Residue Changes in a Small Helical Binder for the SsrA-Binding Protein

The target is the SsrA-binding protein from the Microgenomates group.

Target sequence: MKIINRRARHDYQLFENFEAGIALTGSEVKSVRTGRGDLAPSFVRIKDGEAWLVGANIPRYEAGSKDYDPIRTRKLLLHKNELVSLGTKMAQQNLTLVPISLYTKGRLVKARVALGKGKKQYEKRDAKRKKDIERDVEQALKGR

Starting binder, a 64-residue minibinder: DEDEDDEELDAREDAVHERFFRLYDDFRRGYRSSGLSNEEQDAGDRFLIDAFDEALEAALDALA

Every structure here is computed, and every verdict on binding comes from a predicted interface rather than from a measurement.

Rate E13R + R28M + I49V as a modification to the starting design's binding. E13 and R28 sit on the binder's first helix. E13 forms a salt bridge with target K30, while R28 pairs with target E50 and hydrogen-bonds to the backbone of G49. I49, on the second helix, packs against target L77 and L78.

Prediction: Harmful, most likely, and the starting design stays the baseline. The new side chains have no reliable modelled placement, so their contacts can't be read. A likely factor is charge: E13R sets a positive residue near K30, and R28M gives up the pairing with E50. The three effects aren't separated.

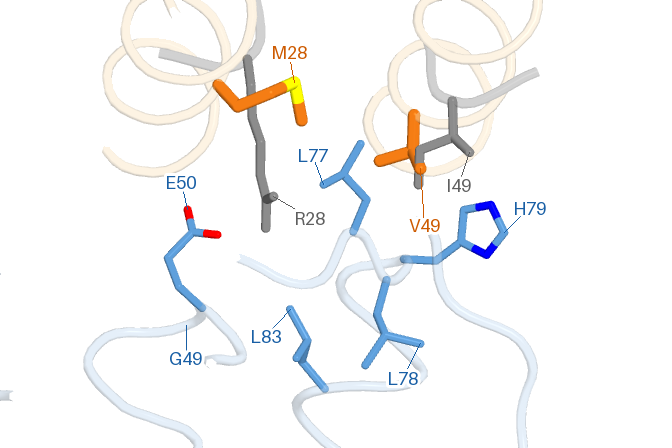
Close-up of I49V and R28M near target residues E50, L77, L78 and H79, with the old side chains gray, the new ones orange and the target blue. Dashes in these pictures mark polar contacts in a single prediction; the text goes by what most predictions agree on, which may be fewer bonds.

Tell me whether the L60F variant gains or loses affinity for the target. L60 lies near the end of the binder's second helix and packs on target R107.

Prediction: It loses affinity, by a plain margin, and the baseline is unchanged. F60 still packs on R107, so the contacts don't explain the drop. Perhaps the bulkier ring fits less well here.

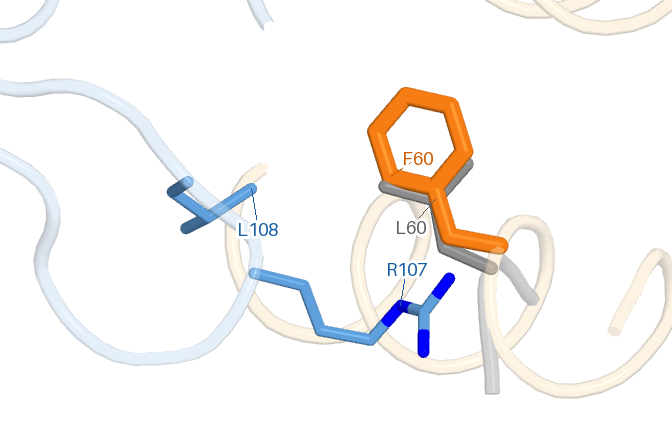
Close-up of L60F beside target residues R107 and L108.

Could Q41R + R46S + L56K weaken the interaction with the target? All three positions are on the second helix. In the baseline, Q41 packs on target K80, R46 on target H79 and L56 on target L108.

Prediction: Yes, it likely weakens it, and by a large margin, so none of the three is kept. The model gives no dependable position for the new side chains. One plausible reason is misplaced positive charge, since R41 would face K80 and K56 would replace a greasy residue beside L108. The design can't say which replacement matters most.

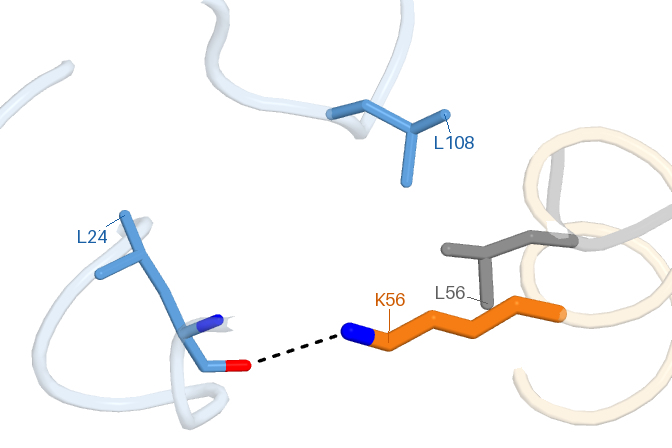
Close-up of L56K near target residues L24 and L108.

Rate I49V, now on its own, as a modification to the binder's binding. I49 packs on target L77 and L78 from the second helix.

Prediction: Harmful, most likely, and the baseline keeps its isoleucine. V49 now packs on H79 instead of the two leucines. Nearby, D42 loses its hydrogen bonds to the backbone of K80 and N81, though it gains a salt bridge with K80. Valine is one carbon shorter, which probably leaves the leucines less well covered.

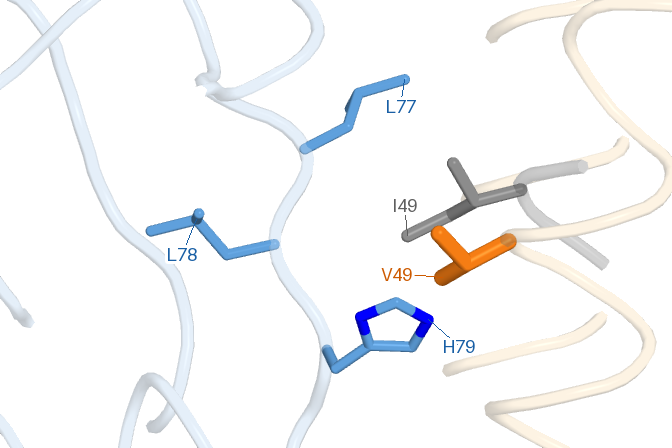
Close-up of I49V near target residues L77, L78 and H79.

Tell me whether the D14H + H17Q + F21V variant gains or loses affinity. These residues line one stretch of the first helix. D14 hydrogen-bonds to the backbone of target G26 and S27, H17 packs on target T25 and G26, and F21 packs on target I22, A23 and L77.

Prediction: It loses affinity, and heavily; the baseline stands. The new contacts can't be read with confidence. F21V removes an aromatic ring from a greasy patch, a likely contributor, but the blame may be shared among all three.

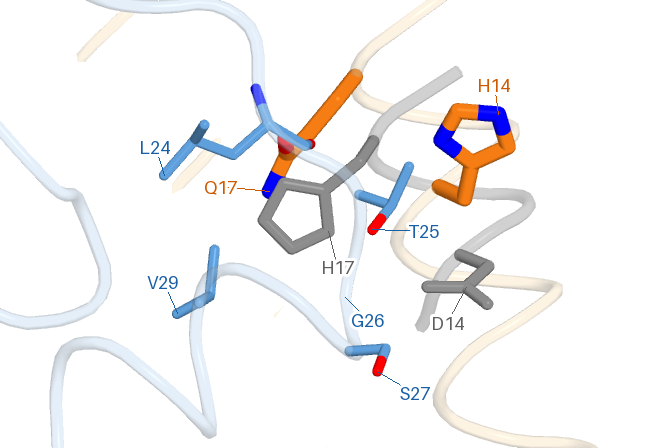
Close-up of D14H and H17Q near target residues L24, T25, G26 and S27.

Could R46H weaken the interaction with the target? R46 sits on the second helix and packs on target H79.

Prediction: Unlikely; it should strengthen it. The gain is plain, and H46 joins the baseline. The new residue still packs on H79, while I49 loses its contact with L78, so the contact list doesn't account for the improvement. An aromatic ring may simply suit a histidine neighbor, but that is a tentative reading.

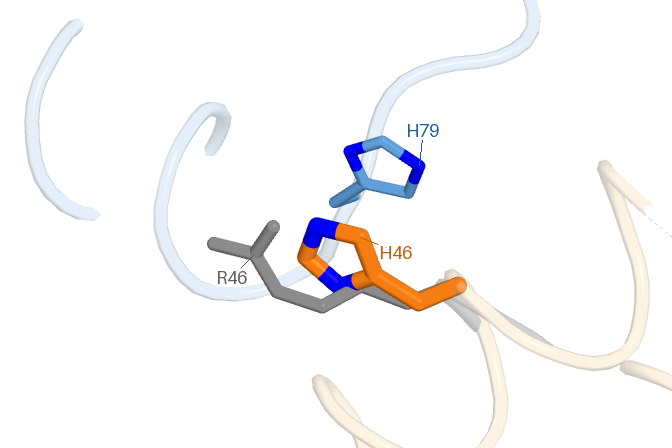
Close-up of R46H beside target residue H79.

Rate E39D as a modification to the binder's binding. E39 is near the start of the second helix and has no steady contact with the target.

Prediction: Neutral, most likely, so the baseline keeps E39. D39 picks up a hydrogen bond to target N81, but binder D42 loses its own bond to that residue. The two changes plausibly cancel.

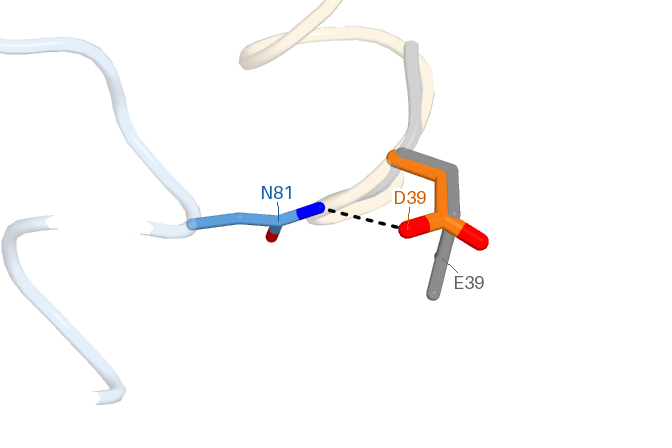
Close-up of E39D near target residue N81.

Tell me whether the D53E + E54R variant gains or loses affinity. On the second helix, D53 packs on target L108 and forms a salt bridge with target K110. Its neighbor E54 touches nothing steadily.

Prediction: It gains affinity, plainly, and both replacements enter the baseline. E53 keeps both of D53's contacts, R54 still makes no steady one, and binder R28 now also packs on target E50. Glutamate's longer side chain may reach K110 more comfortably, but the pair was changed together and the credit can't be divided.

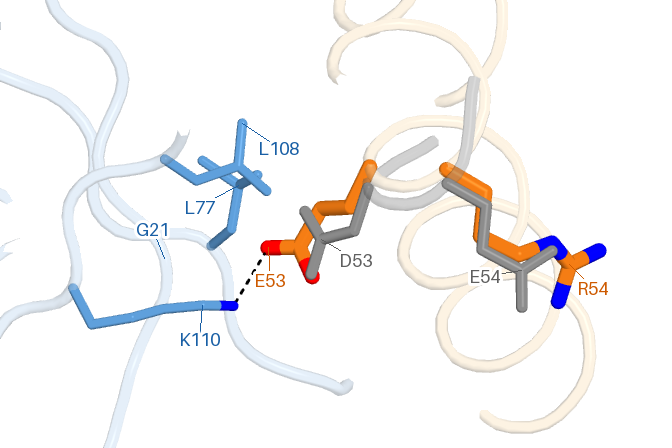
Close-up of D53E and E54R near target residues L77, L108 and K110.

Could Q41E + D42E + F52A weaken the interaction with the target? All three are on the second helix. Q41 packs on target K80. D42 hydrogen-bonds to the backbone of K80 and N81 and to the N81 side chain. F52 packs on target L77.

Prediction: Yes, it likely weakens it, by a large margin, and the baseline holds. E41 gains a salt bridge with K80, yet that doesn't rescue the design. E42 bonds to H79 and N81 but loses the K80 backbone, and A52 reaches nothing. Binder F21 also loses I22 and L77. Loss of the bulky ring at 52 is a likely cause, though not an isolated one.

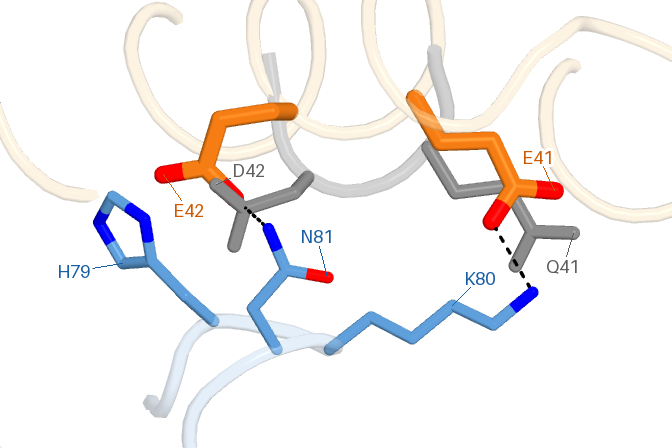
Close-up of D42E and Q41E near target residues H79, K80 and N81.

Rate E39D + Q41A as a modification to the binder's binding. E39 makes no steady contact, and Q41 packs on target K80.

Prediction: Harmful, most likely, and strongly so; neither replacement is kept. A41 scarcely reaches K80, N38 also lets go of it, and D42 loses its bond to the K80 backbone. E39D alone looked neutral in an earlier baseline, so suspicion falls on Q41A, whose short side chain probably covers K80 poorly.

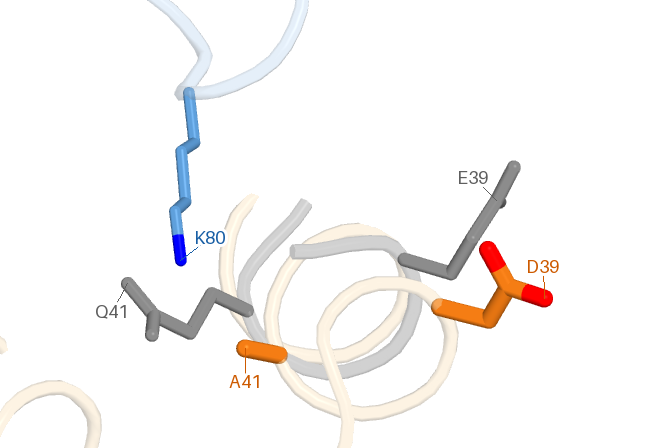
Close-up of Q41A and E39D near target residue K80.

Tell me whether the R28D variant gains or loses affinity. R28, on the first helix, packs on target E50, forms a salt bridge with it and hydrogen-bonds to the backbone of target L78.

Prediction: It loses affinity, by a large margin, and R28 stays in the baseline. D28 has no trustworthy modelled pose. The likely reason is charge: aspartate would set a negative group near the negative E50 where a positive one had been.

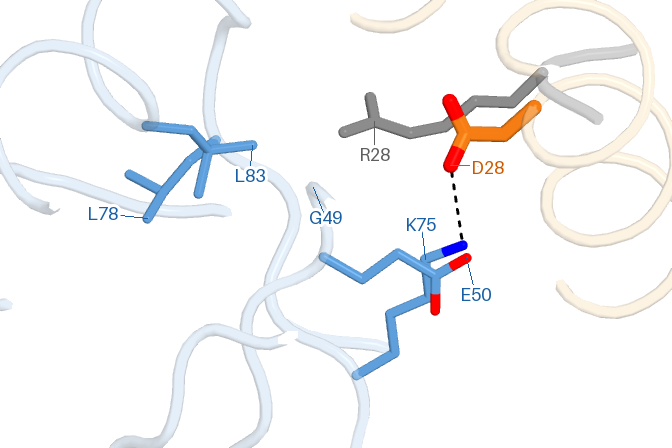
Close-up of R28D near target residues G49, E50 and L78.

Could D6E + H46R weaken the interaction with the target? D6, near the start of the first helix, has no steady contact. H46 hydrogen-bonds to target H79 and packs on it.

Prediction: Unlikely; it should stay similar, and the baseline is unchanged. E6 still touches nothing steadily, and R46 keeps the packing on H79 but not the hydrogen bond. Since R46H helped earlier, this result suggests that histidine's advantage is small or depends on its surroundings.

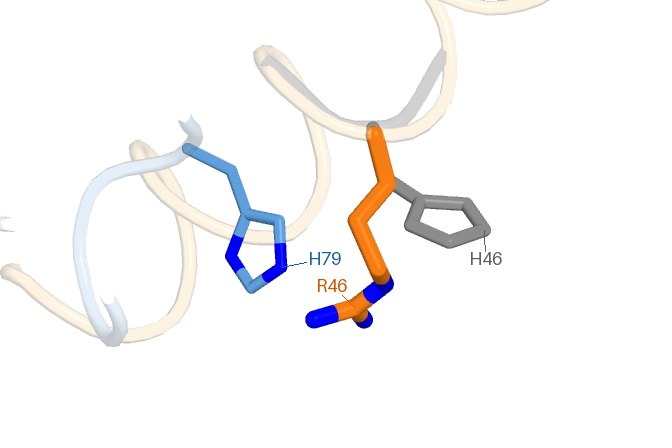
Close-up of H46R beside target residue H79.

Rate F21H + R32Y + E39D as a modification to the binder's binding. F21 packs on target I22, A23 and L77. R32, also on the first helix, forms a salt bridge with target E50 and hydrogen-bonds to the backbone of G49, though its charge lies close to that of target K80. E39 makes no steady contact.

Prediction: Harmful, most likely, and by a large margin; the baseline stays. H21 keeps only A23, and Y32 packs on K80 instead of pairing with E50. D39 still has no steady contact. A more polar ring at 21 and a lost charge pair at 32 both plausibly hurt, in unknown shares.

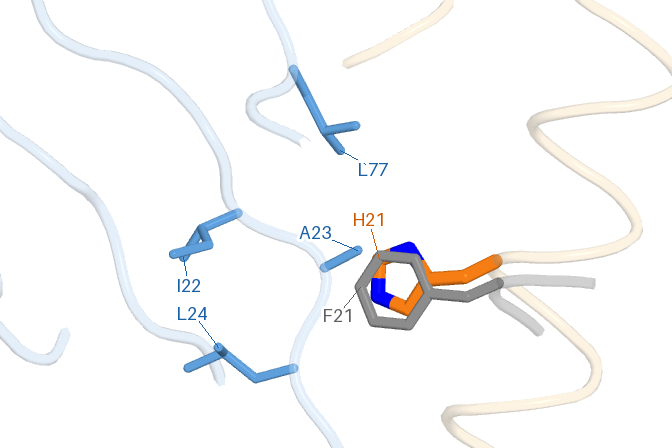
Close-up of F21H near target residues I22, A23, L24 and L77.

Tell me whether the D6E variant gains or loses affinity. D6 has no steady contact with the target.

Prediction: Neither; affinity is unchanged, and the baseline keeps D6. E6 makes no steady contact either. Both residues carry the same charge, so a small effect is unsurprising.

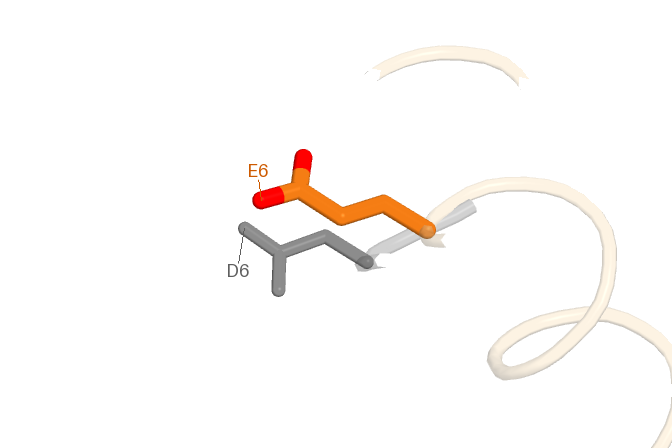
Close-up of D6E, with no target residue close enough to be drawn.

Could L56Y weaken the interaction with the target? L56 packs on target L108 from the second helix.

Prediction: Yes, it likely weakens it, and by a large margin, so L56 remains. Y56 still packs on L108, but D14 loses its bond to the S27 backbone and F52 loses L77, while H17 gains L24. The larger side chain probably disturbs the fit around it.

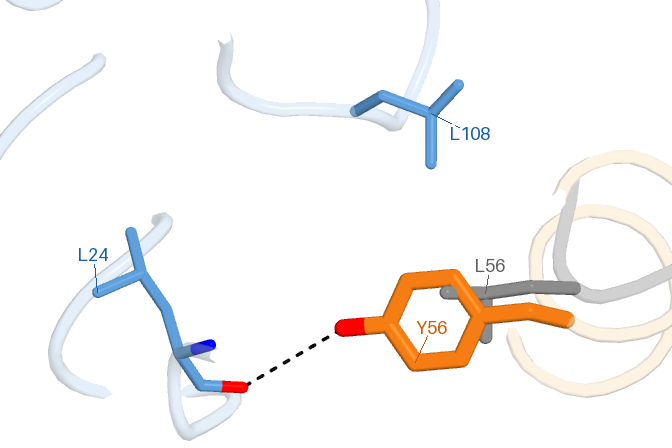
Close-up of L56Y near target residues L24 and L108.

Rate E13A + L60D as a modification to the binder's binding. E13 forms a salt bridge with target K30. L60 packs on target R107, and its backbone hydrogen-bonds to the same residue.

Prediction: Harmful, most likely, and the baseline is kept. A13 only grazes G26, and D60 hardly meets R107. F21, F52 and L56 each lose a greasy contact, while D14 gains a bond to S27. Losing the charge partner for K30 and the greasy side chain at 60 may both matter; they aren't separated.

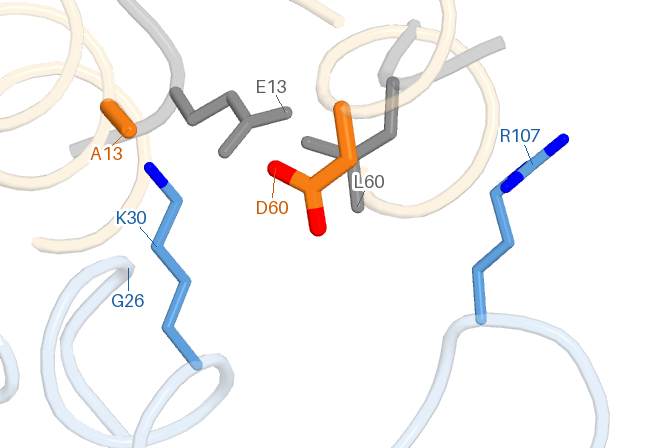
Close-up of E13A and L60D near target residues G26, K30 and R107.

Tell me whether the F21Y variant gains or loses affinity. F21 packs on target I22, A23 and L77.

Prediction: Neither; affinity is unchanged, and phenylalanine stays in the baseline. Y21 still packs on A23 and L77, and it exchanges packing on I22 for a hydrogen bond to that residue's backbone. Keeping a large aromatic ring is probably what preserves the fit.

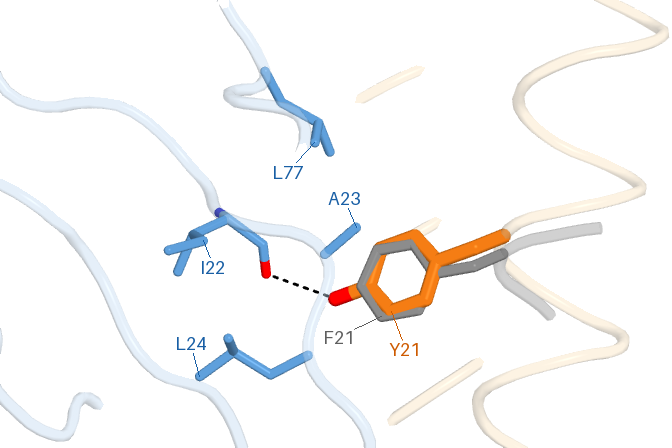
Close-up of F21Y near target residues I22, A23, L24 and L77.

Could R32Y + H46R + A64Q weaken the interaction with the target? R32 pairs with target E50 and bonds to the G49 backbone, H46 bonds to and packs on target H79, and A64, at the chain's end, just brushes target R107.

Prediction: Yes, it likely weakens it, by a large margin; the baseline stands. Y32 packs on K80, R46 has only a faint contact with H79, and Q64 does no more than A64 did. The lost pairing with E50 is the likeliest reason, because H46R did little harm alongside D6E, but R32Y isn't tested alone.

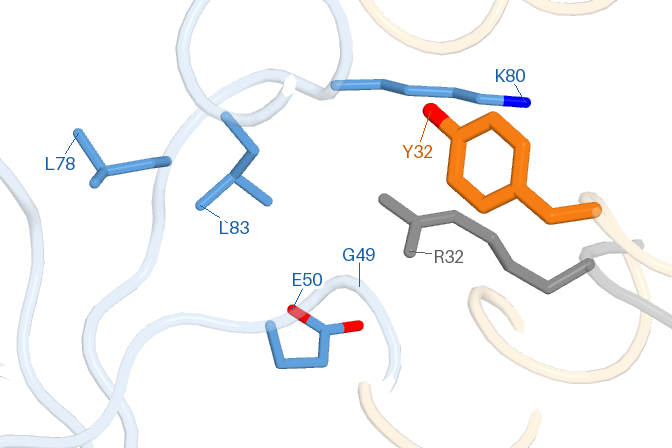
Close-up of R32Y near target residues G49, E50, L78 and K80.

Rate D6E + D10V + S34R as a modification to the binder's binding. All three are on the first helix. D10 forms a salt bridge with target K30 but lies close to the like-charged target E62. D6 and S34 make no steady contact.

Prediction: Beneficial, most likely, by a plain margin, and all three join the baseline. V10 packs on K30, Y61 and A63. E6 now hydrogen-bonds to Y61 and packs on A63, E7 also reaches A63, and R34 still touches nothing steadily. Removing D10's charge from beside E62 may help. D6E alone was neutral, so the gain needs D10V, S34R or the combination.

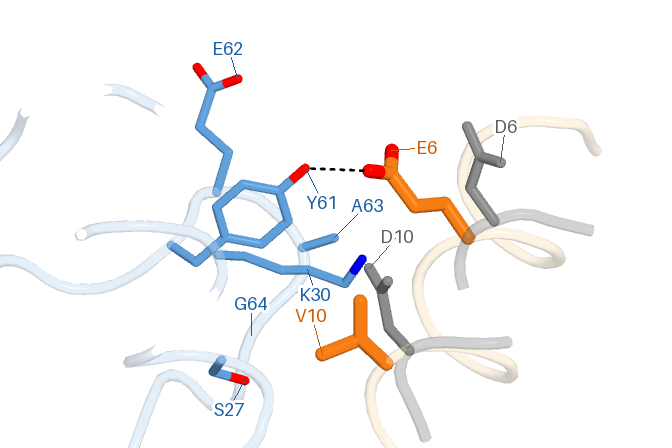
Close-up of D10V and D6E near target residues K30, Y61, E62 and A63.

This last design is the best overall, predicted to bind far better than the start. It carries D6E, D10V, S34R, R46H, D53E and E54R.

Final binder: DEDEDEEELVAREDAVHERFFRLYDDFRRGYRSRGLSNEEQDAGDHFLIDAFERALEAALDALA

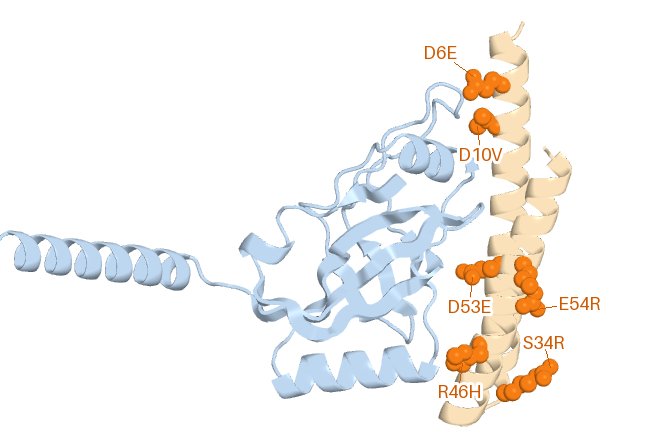
The whole final complex, with the target pale blue, the binder pale orange and the side chains that differ from the start shown as orange spheres.

What does this target want from a binder? The predictions favor a greasy core with charged partners around it. Facing target L77, position 21 wants a large aromatic ring: phenylalanine and tyrosine look equivalent, while histidine and valine appear only in losing combinations. Position 49 wants isoleucine rather than the shorter valine, and F52 is best left in place. Leucine is favored at 56, by target L108, and at 60, by R107; extra bulk is predicted to hurt at both, and charge appears there only in losing combinations.

Around that core, charges should be matched. R28 suits target E50, and reversing its charge is strongly disfavored. R32 seems to serve the same residue, though its replacement is never tested alone. E53 suits K110, and E13 probably suits K30. Q41 and D42 cover K80 and N81, where shortening Q41 looks risky. A greasy valine at 10, near Y61 and A63, is promising but unproven by itself.

Positions 6 and 39 tolerate small, same-charge replacements, and 46 accepts histidine or arginine with only a modest, uncertain preference for histidine. The main things to avoid are like charges facing each other, trimmed side chains over the leucines, and oversized ones at 56 and 60.